# Tuning a minibinder against a Thermoprotei BFN domain-containing protein

The starting design was a 76-residue minibinder modelled against a BFN domain-containing protein from Thermoprotei. All structures and binding outcomes described here are computer predictions, not measurements.

Target sequence, possibly a single domain of the protein: MVVRVKVRLVNERKGISRTIIALVEGGAESPVPVVMVSSEDAKALGLDLSRDFELIEVELALGRTCELVSRSRFKVELLDGDDNVLSNTRAYLIVSANLNEPLMTDTTIDELGIQVISFRRGLWRHVNDPSDFIRRSAFPFAS

Starting binder sequence: DKRPAAFEFEHDGKDYFIQALLVKDPDADDDDDSGGWRVRQIVVVDLKTNTIVPPASLNAEFTFKVEDHDVTLSVN

Folding the sequences together gives this model.
Amino acid sequence: MVVRVKVRLVNERKGISRTIIALVEGGAESPVPVVMVSSEDAKALGLDLSRDFELIEVELALGRTCELVSRSRFKVELLDGDDNVLSNTRAYLIVSANLNEPLMTDTTIDELGIQVISFRRGLWRHVNDPSDFIRRSAFPFAS
Amino acid sequence: DKRPAAFEFEHDGKDYFIQALLVKDPDADDDDDSGGWRVRQIVVVDLKTNTIVPPASLNAEFTFKVEDHDVTLSVN
């Protein structure tokens, strides 16, 4: 059982957005906010894997790896179940060949104000929520 | 030492783009033909579909320059 949240990625230069369900991946070391996405998500944002990305060694939860990292940051909007924006940040995108589902690193989680209550139960809250308010994990989109 | 490399290539009528990360082998001899540079990892992009493809699907070999040394990359 895990925590998943709905986020909207925004390419402000092109006026394109893409909504994804992202895994809240605690413990990943990321000095700046990062969201890992599929090549399909990058394409839907109007991004070119050749010119908009560079292969860089990064440190993630599973250790050091080499990933395609976007040259620019993109707006990331945390959404509730009704698609209202709870918060936002700016993050680099990583496209990985072996990605099973989109995920965000600890710095992104912190900047969006996500507080995990229970990974096992899929429970979380936003820092601006009333103290007894509990949100449930989102369901992954069907492939 | 680490260095990026990127290049376009055509193979079997399709256009691809390779992004590579190179690392220097600290145990390489002074007369190593590639100057001690080794391919740490690659990502192959199909330019038509804008997708990552497995390197094994290409069955190709490429040579490129790093600091005046030839470095050979095999994708099979």

The binder presented four of its strands to the target. At one end of the interface, binder K2 and R40 formed salt bridges with target E57, and binder R40 and Q41 rested on target C66. In the middle, binder Q19 and V43 covered target L55 and L68, with the glutamine also hydrogen-bonding to the target backbone, while binder F17 lay against target S50. At the other end, binder V45 met target L49, binder N50 bonded to the backbone of target L47 and L49, and binder I52 sat on target L68, V95 and A97.

Each design added substitutions to the running best, which at first was this starting binder.

## Design 1: V45->A and I52->R

For binding to the target, V45->A with I52->R was predicted to be detrimental. The valine had touched target L49, and the isoleucine target L68, V95 and A97. The variant could not be placed reliably, but shrinking one nonpolar side chain and charging the other plausibly suited this hydrophobic surface poorly. Neither substitution was kept.

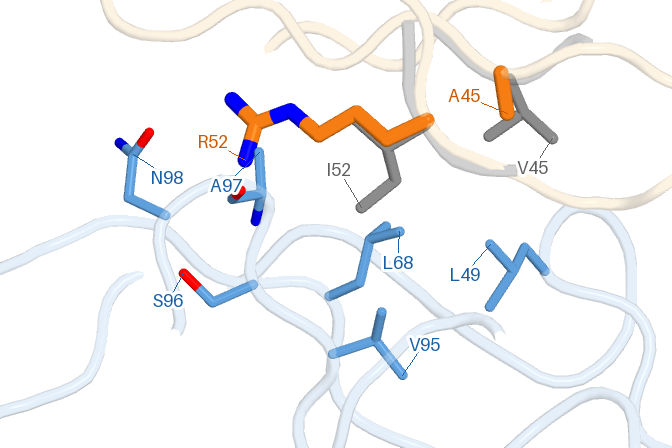
I52->R and V45->A are laid onto the earlier pose near target L49, L68, V95 and A97, with old side chains gray, new ones orange and target residues blue. Only one of the repeated predictions is pictured each time, with dashes for its possible hydrogen bonds; the description keeps to bonds found in a majority of the models.

## Design 2: Q19->V and Q41->I

Carrying Q19->V and Q41->I, the binder was predicted to be weaker than the running best, and the pair was dropped. Binder Q19 had hydrogen-bonded to the backbone of target L49 and F53, while binder Q41 had leaned on target C66. No dependable pose emerged. A valine side chain cannot make hydrogen bonds, which may account for part of the loss.

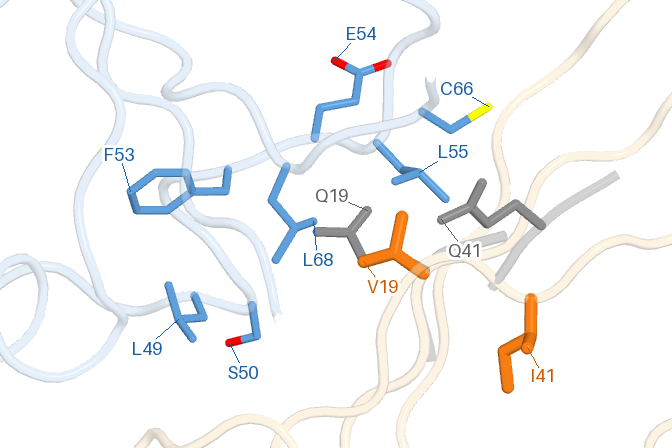
Q19->V and Q41->I are overlaid on the earlier pose beside target L49, F53, L55 and C66.

## Design 3: A20->F and I42->L

The binder was modified through A20->F and I42->L, and its computed affinity held roughly steady. Both original residues only grazed target L55, so they may have contributed little, although the variant's placement was too uncertain to confirm this. The starting design remained the running best.

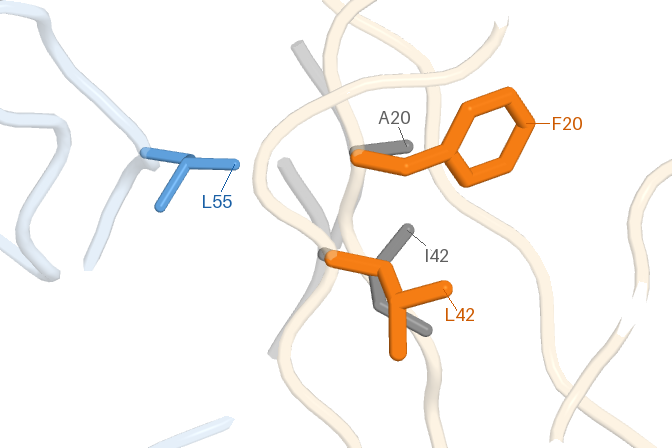
A20->F and I42->L are shown with target L55.

## Design 4: F17->H and Q19->H

The model suggested that F17->H with Q19->H left affinity far higher than before. Binder H17 lay against target S50, as the phenylalanine had. Binder H19 hydrogen-bonded to the backbone of target L49 and S50 rather than L49 and F53, and added packing against target S50 and F53. Elsewhere, binder T49 gained a backbone hydrogen bond to target K43, and binder I52 left target A97.

Histidine combines a flat ring with polar nitrogens, which may suit a site where exposed backbone borders leucines, but neither substitution was tested alone. Both entered the new running best.

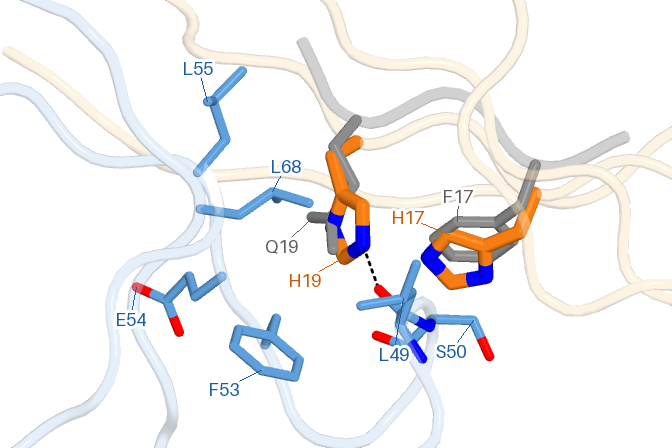
Q19->H and F17->H appear with target L49, S50, F53, L55 and L68.

## Design 5: H19->Q and N50->D

As far as predicted binding went, H19->Q with N50->D was strongly detrimental and was discarded. Binder H19 and N50 had both bonded to the backbone of the target loop around L49. The new contacts were uncertain, but aspartate lacks asparagine's hydrogen-bond donor and would be a poor partner for backbone carbonyls. Losing the histidine may also have mattered.

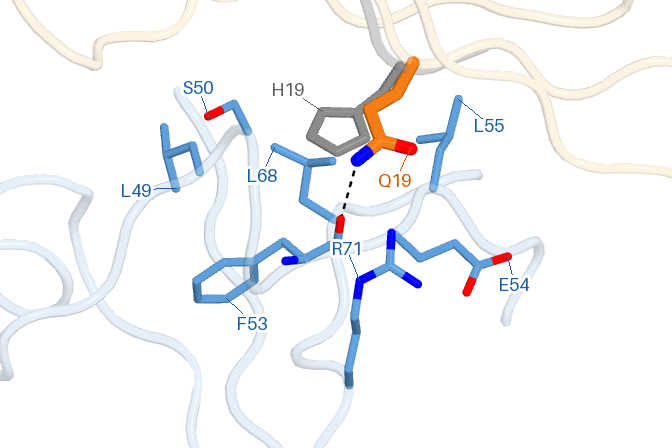
H19->Q is shown with target L49, S50, F53 and L55.

## Design 6: H19->K and Q41->G

With H19->K and Q41->G, the binder was expected to be stronger than the running best, and it took over that role. Binder K19 bonded to the backbone of target S50 and F53 and still covered target L55 and L68, despite the nearby positive charge of target R71. Binder G41 scarcely reached target L55 and C66, where the glutamine had packed.

Binder R40 gained packing with target E57 and binder I52 with target V95 and A97, while other contacts, including the bond to target K43, disappeared. Glycine may have let its neighbors settle better, though its effect was not separated from the lysine's.

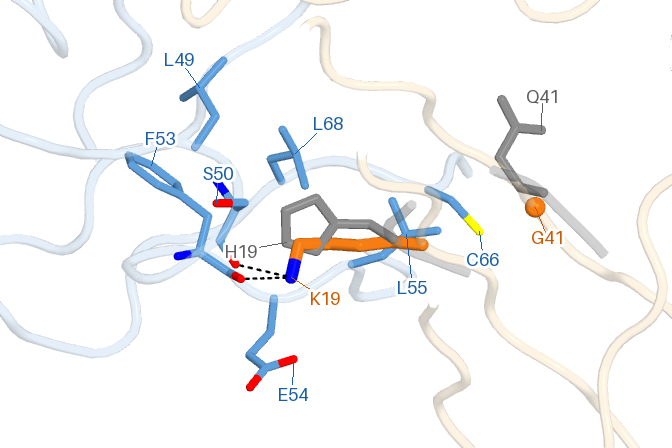
H19->K and Q41->G appear with target S50, F53, L55, C66 and L68.

## Design 7: G41->Q and I42->V

When the binder was altered through G41->Q and I42->V, its predicted affinity fell sharply. The glutamine again met target L55 and C66, while the valine lost the isoleucine's faint contact with target L55. Binder L21 and R40, however, stopped packing against target C66 and E57, respectively. The restored side chain may have made its contacts at its neighbors' expense. The running best stood.

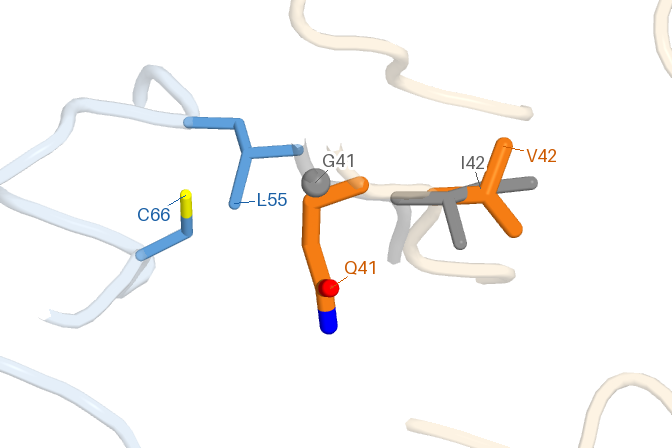
G41->Q and I42->V are drawn with target L55 and C66.

## Design 8: R40->T and G41->A

According to the model, R40->T with G41->A left affinity lower than before, so neither was retained. Binder R40 had packed against target E57 and formed a salt bridge with it, whereas the short, neutral threonine made no lasting contact. Binder A41 reached target C66, but this apparently did not offset the missing charge pair.

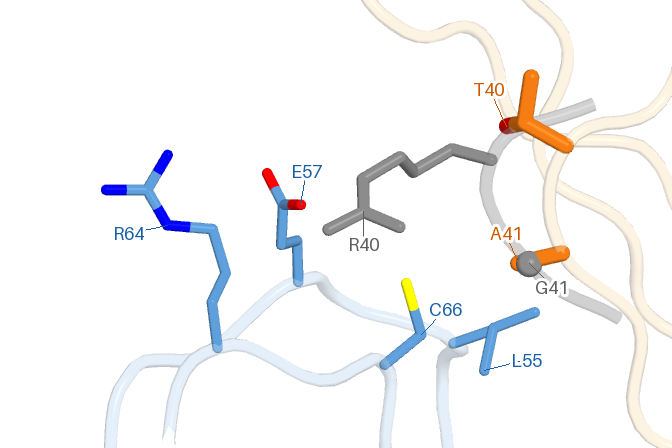
R40->T and G41->A are shown with target L55, E57, R64 and C66.

## Design 9: A20->K and I52->A

In terms of computed binding, A20->K with I52->A was highly detrimental and was set aside. Binder A20 had only brushed target L55, but binder I52 had covered target L68, V95, S96 and A97. Alanine would probably leave much of that patch bare, although without a trustworthy pose the lysine's part remained unknown.

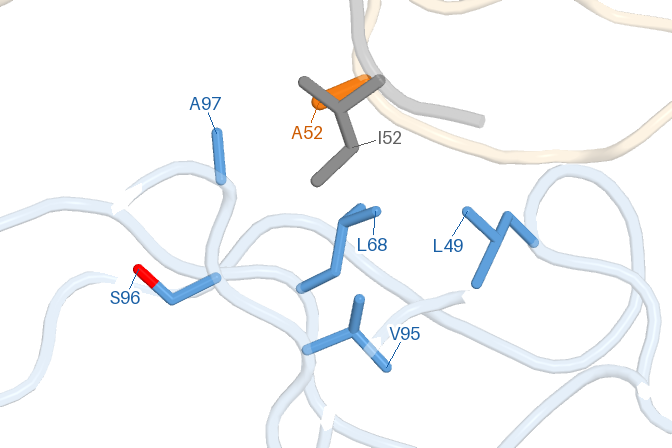
I52->A is laid onto the earlier pose near target L68, V95, S96 and A97.

## Design 10: G41->S and V45->A

Bearing G41->S and V45->A, the binder was predicted to be much weaker than the running best, which stayed in place. Binder A45 still touched target L49, though with less nonpolar surface to offer. Binder S41 met target C66, while binder L21 and R40 lost the same packing as in design 7, again suggesting crowding around binder position 41.

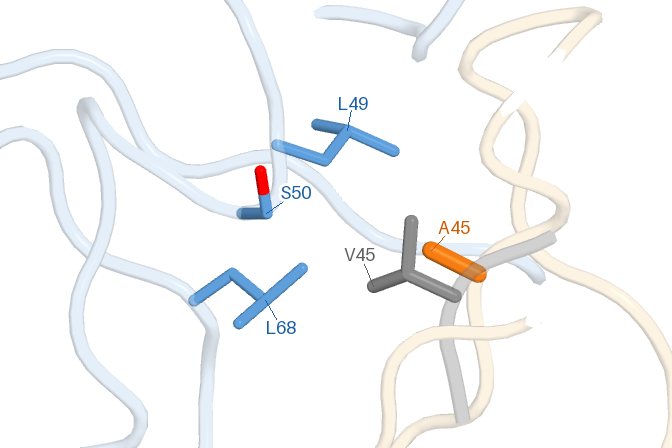
V45->A appears with target L49, S50 and L68.

## Design 11: P4->R and D32->A

The binder was changed through P4->R and D32->A, and its modelled affinity rose. Neither original residue had held a consistent target contact. Binder R4 now hydrogen-bonded to the backbone of target L55, and binder R40 exchanged its packing against target E57 for a bond to the backbone of target R64, keeping its salt bridge.

Arginine's reach offers a plausible explanation. Binder A32, in a loop, stayed out of contact, though an indirect effect could not be excluded. Both substitutions were carried forward.

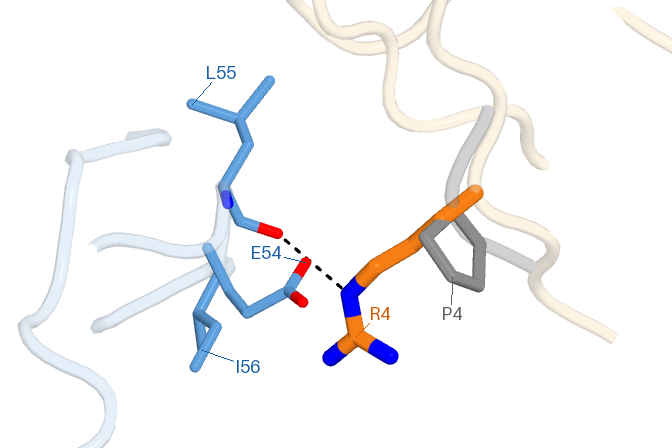
P4->R is shown with target E54, L55 and I56.

## Design 12: V45->W and I52->Y

The model indicated that V45->W with I52->Y left affinity far lower than before. Both aromatics touched more of the target than their predecessors: binder W45 added target S50 and L68, and binder Y52 added target V95 and S96. Yet binder K19 came off target L68, and binder N50 lost its bonds to target L47 and L49, bonding to target S39 instead. The extra bulk probably displaced more useful interactions, and the pair was not kept.

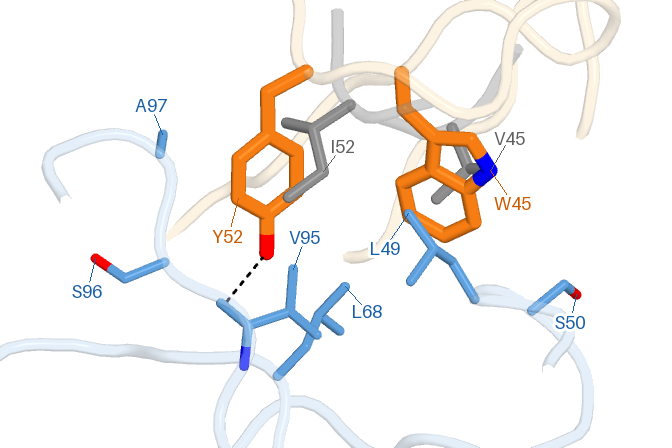
I52->Y and V45->W appear with target L49, S50, L68, V95 and A97.

## Design 13: L21->V and I42->M

Where binding was concerned, L21->V with I42->M was predicted to be detrimental, leaving the running best unchanged. Binder L21 had spanned target E57 and C66, whereas the shorter valine met target L55 and C66. Binder M42 remained marginal, and binder R4 lost its bond to target L55. Leucine's extra length may have helped position this end of the interface.

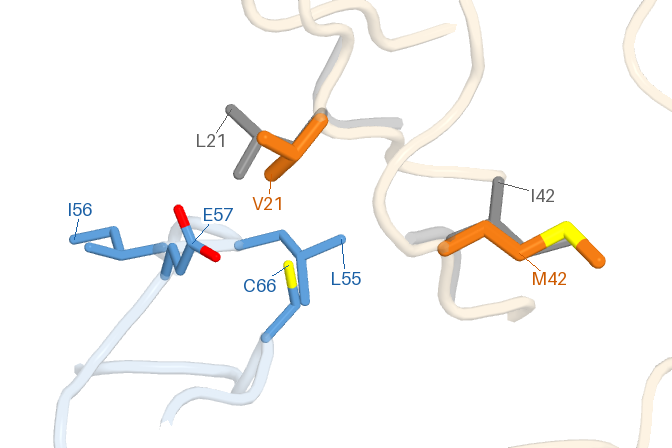
L21->V and I42->M are drawn with target L55, E57 and C66.

## Design 14: H17->Y and G41->L

Carrying H17->Y and G41->L, the binder was expected to be far weaker than the running best and was discarded. Binder H17 had rested on target S50, and binder G41 had lain just off target L55 and C66. The model found no convincing placement. Crowding by the leucine would fit the earlier designs, but the tyrosine could also have been responsible.

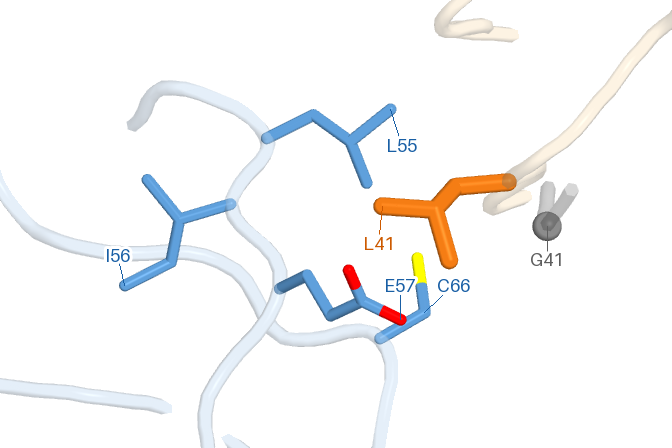
G41->L is shown with target L55, I56, E57 and C66.

## Design 15: K19->M and I42->M

After modification through K19->M and I42->M, the binder's predicted affinity fell, and neither substitution was adopted. Binder M19 retained packing against target L68 but lost the lysine's bonds to the backbone of target S50 and F53. Binder M42 hardly touched target L55. Methionine approaches lysine's length without its amino group, so the result suggested that a polar tip mattered.

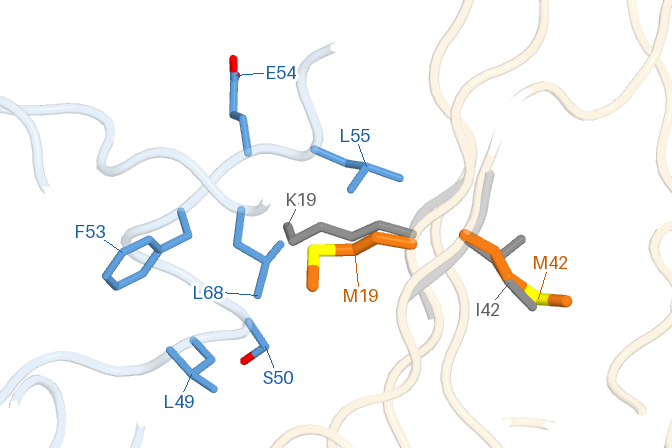
K19->M and I42->M appear with target S50, F53, L55 and L68.

## Design 16: K2->E and K19->M

The model suggested that K2->E with K19->M left affinity below that of the running best, which was retained. Binder M19 touched target E54 and L68, again without backbone bonds. Binder E2 replaced a salt bridge to target E57 with a like-charge pairing, presumably a further cost.

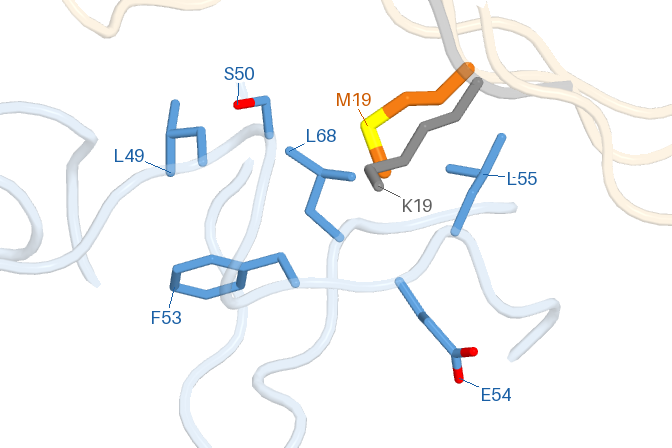
K19->M is drawn with target S50, F53, E54 and L68.

## Design 17: R40->Y and I52->L

For target binding, R40->Y with I52->L was computed to be detrimental and was dropped. Binder Y40 hydrogen-bonded to target E57 and packed against target E57 and C66, but lacked the arginine's salt bridge and its bond to target R64. Binder L52 kept target A97 while shifting from target L68 to L49. Either the lost charge or the altered shape could explain the decline.

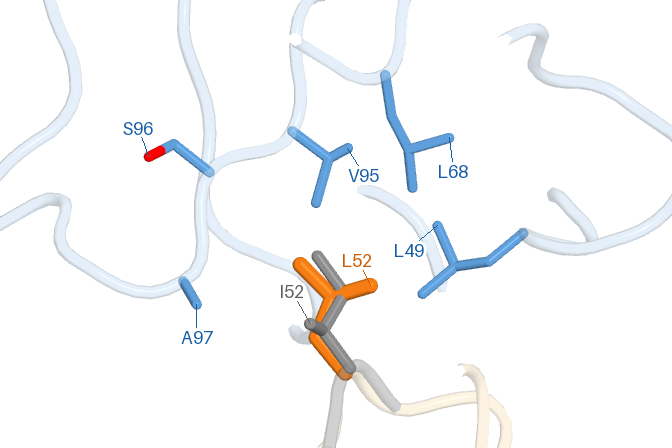
I52->L is shown with target L49, L68, V95 and A97.

## Design 18: K19->Q and K65->R

With K19->Q and K65->R, the binder was predicted to bind about as well as the running best and did not replace it. Binder Q19 bonded to the backbone of target F53 and L55 instead of S50 and F53, while binder position 65 had no regular target contact in either form. Backbone hydrogen bonding thus seemed more important than charge at binder position 19.

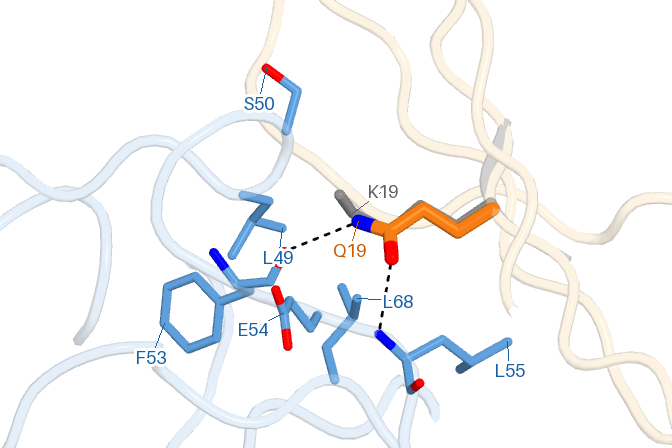
K19->Q appears with target S50, F53, E54 and L55.

## The final design and what the target favors

The overall best was design 11, predicted to bind far more strongly than the start, with a confidently modelled interface. It differed from the starting binder by P4->R, F17->H, Q19->K, D32->A and Q41->G.

Final binder sequence: DKRRAAFEFEHDGKDYHIKALLVKDPDADDDADSGGWRVRGIVVVDLKTNTIVPPASLNAEFTFKVEDHDVTLSVN

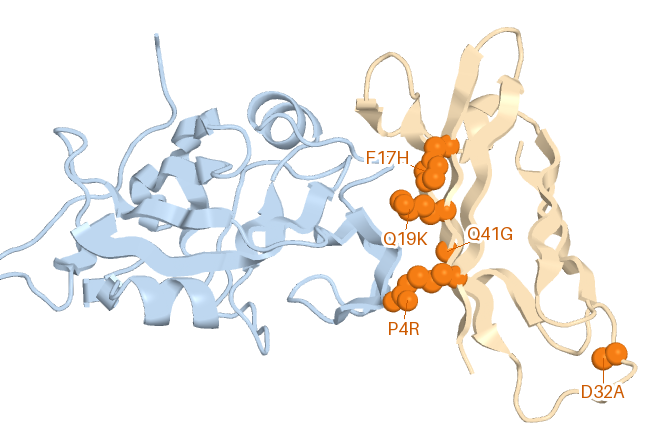
The whole final complex is shown with the target pale blue, the binder pale orange and the side chains that differ from the start as orange spheres.

Because substitutions came in pairs, the preferences of single positions remained inferences. At the center, the predictions favored a hydrogen-bond donor at binder position 19, such as lysine, histidine or glutamine, to reach the target backbone. Binder N50 and R4 supplied further backbone bonds, and binder H17 rested on target S50. Near target E57 and C66, the predictions favored positive charges at binder positions 2 and 40, leucine at 21 and glycine at 41. Over the hydrophobic surface of target L49, L55, L68 and A97, the best design kept medium-sized branched side chains, binder V43, V45 and I52.

The predictions argued against a nonpolar residue at binder position 19, acids at 2 or 50, loss of the charge at 40, and putting a side chain back at 41. They also disfavored designs that shrank or greatly enlarged binder positions 45 and 52, or that charged or reshaped the latter. Added contact was no guarantee of higher predicted affinity, especially when neighboring residues lost their packing or backbone bonds.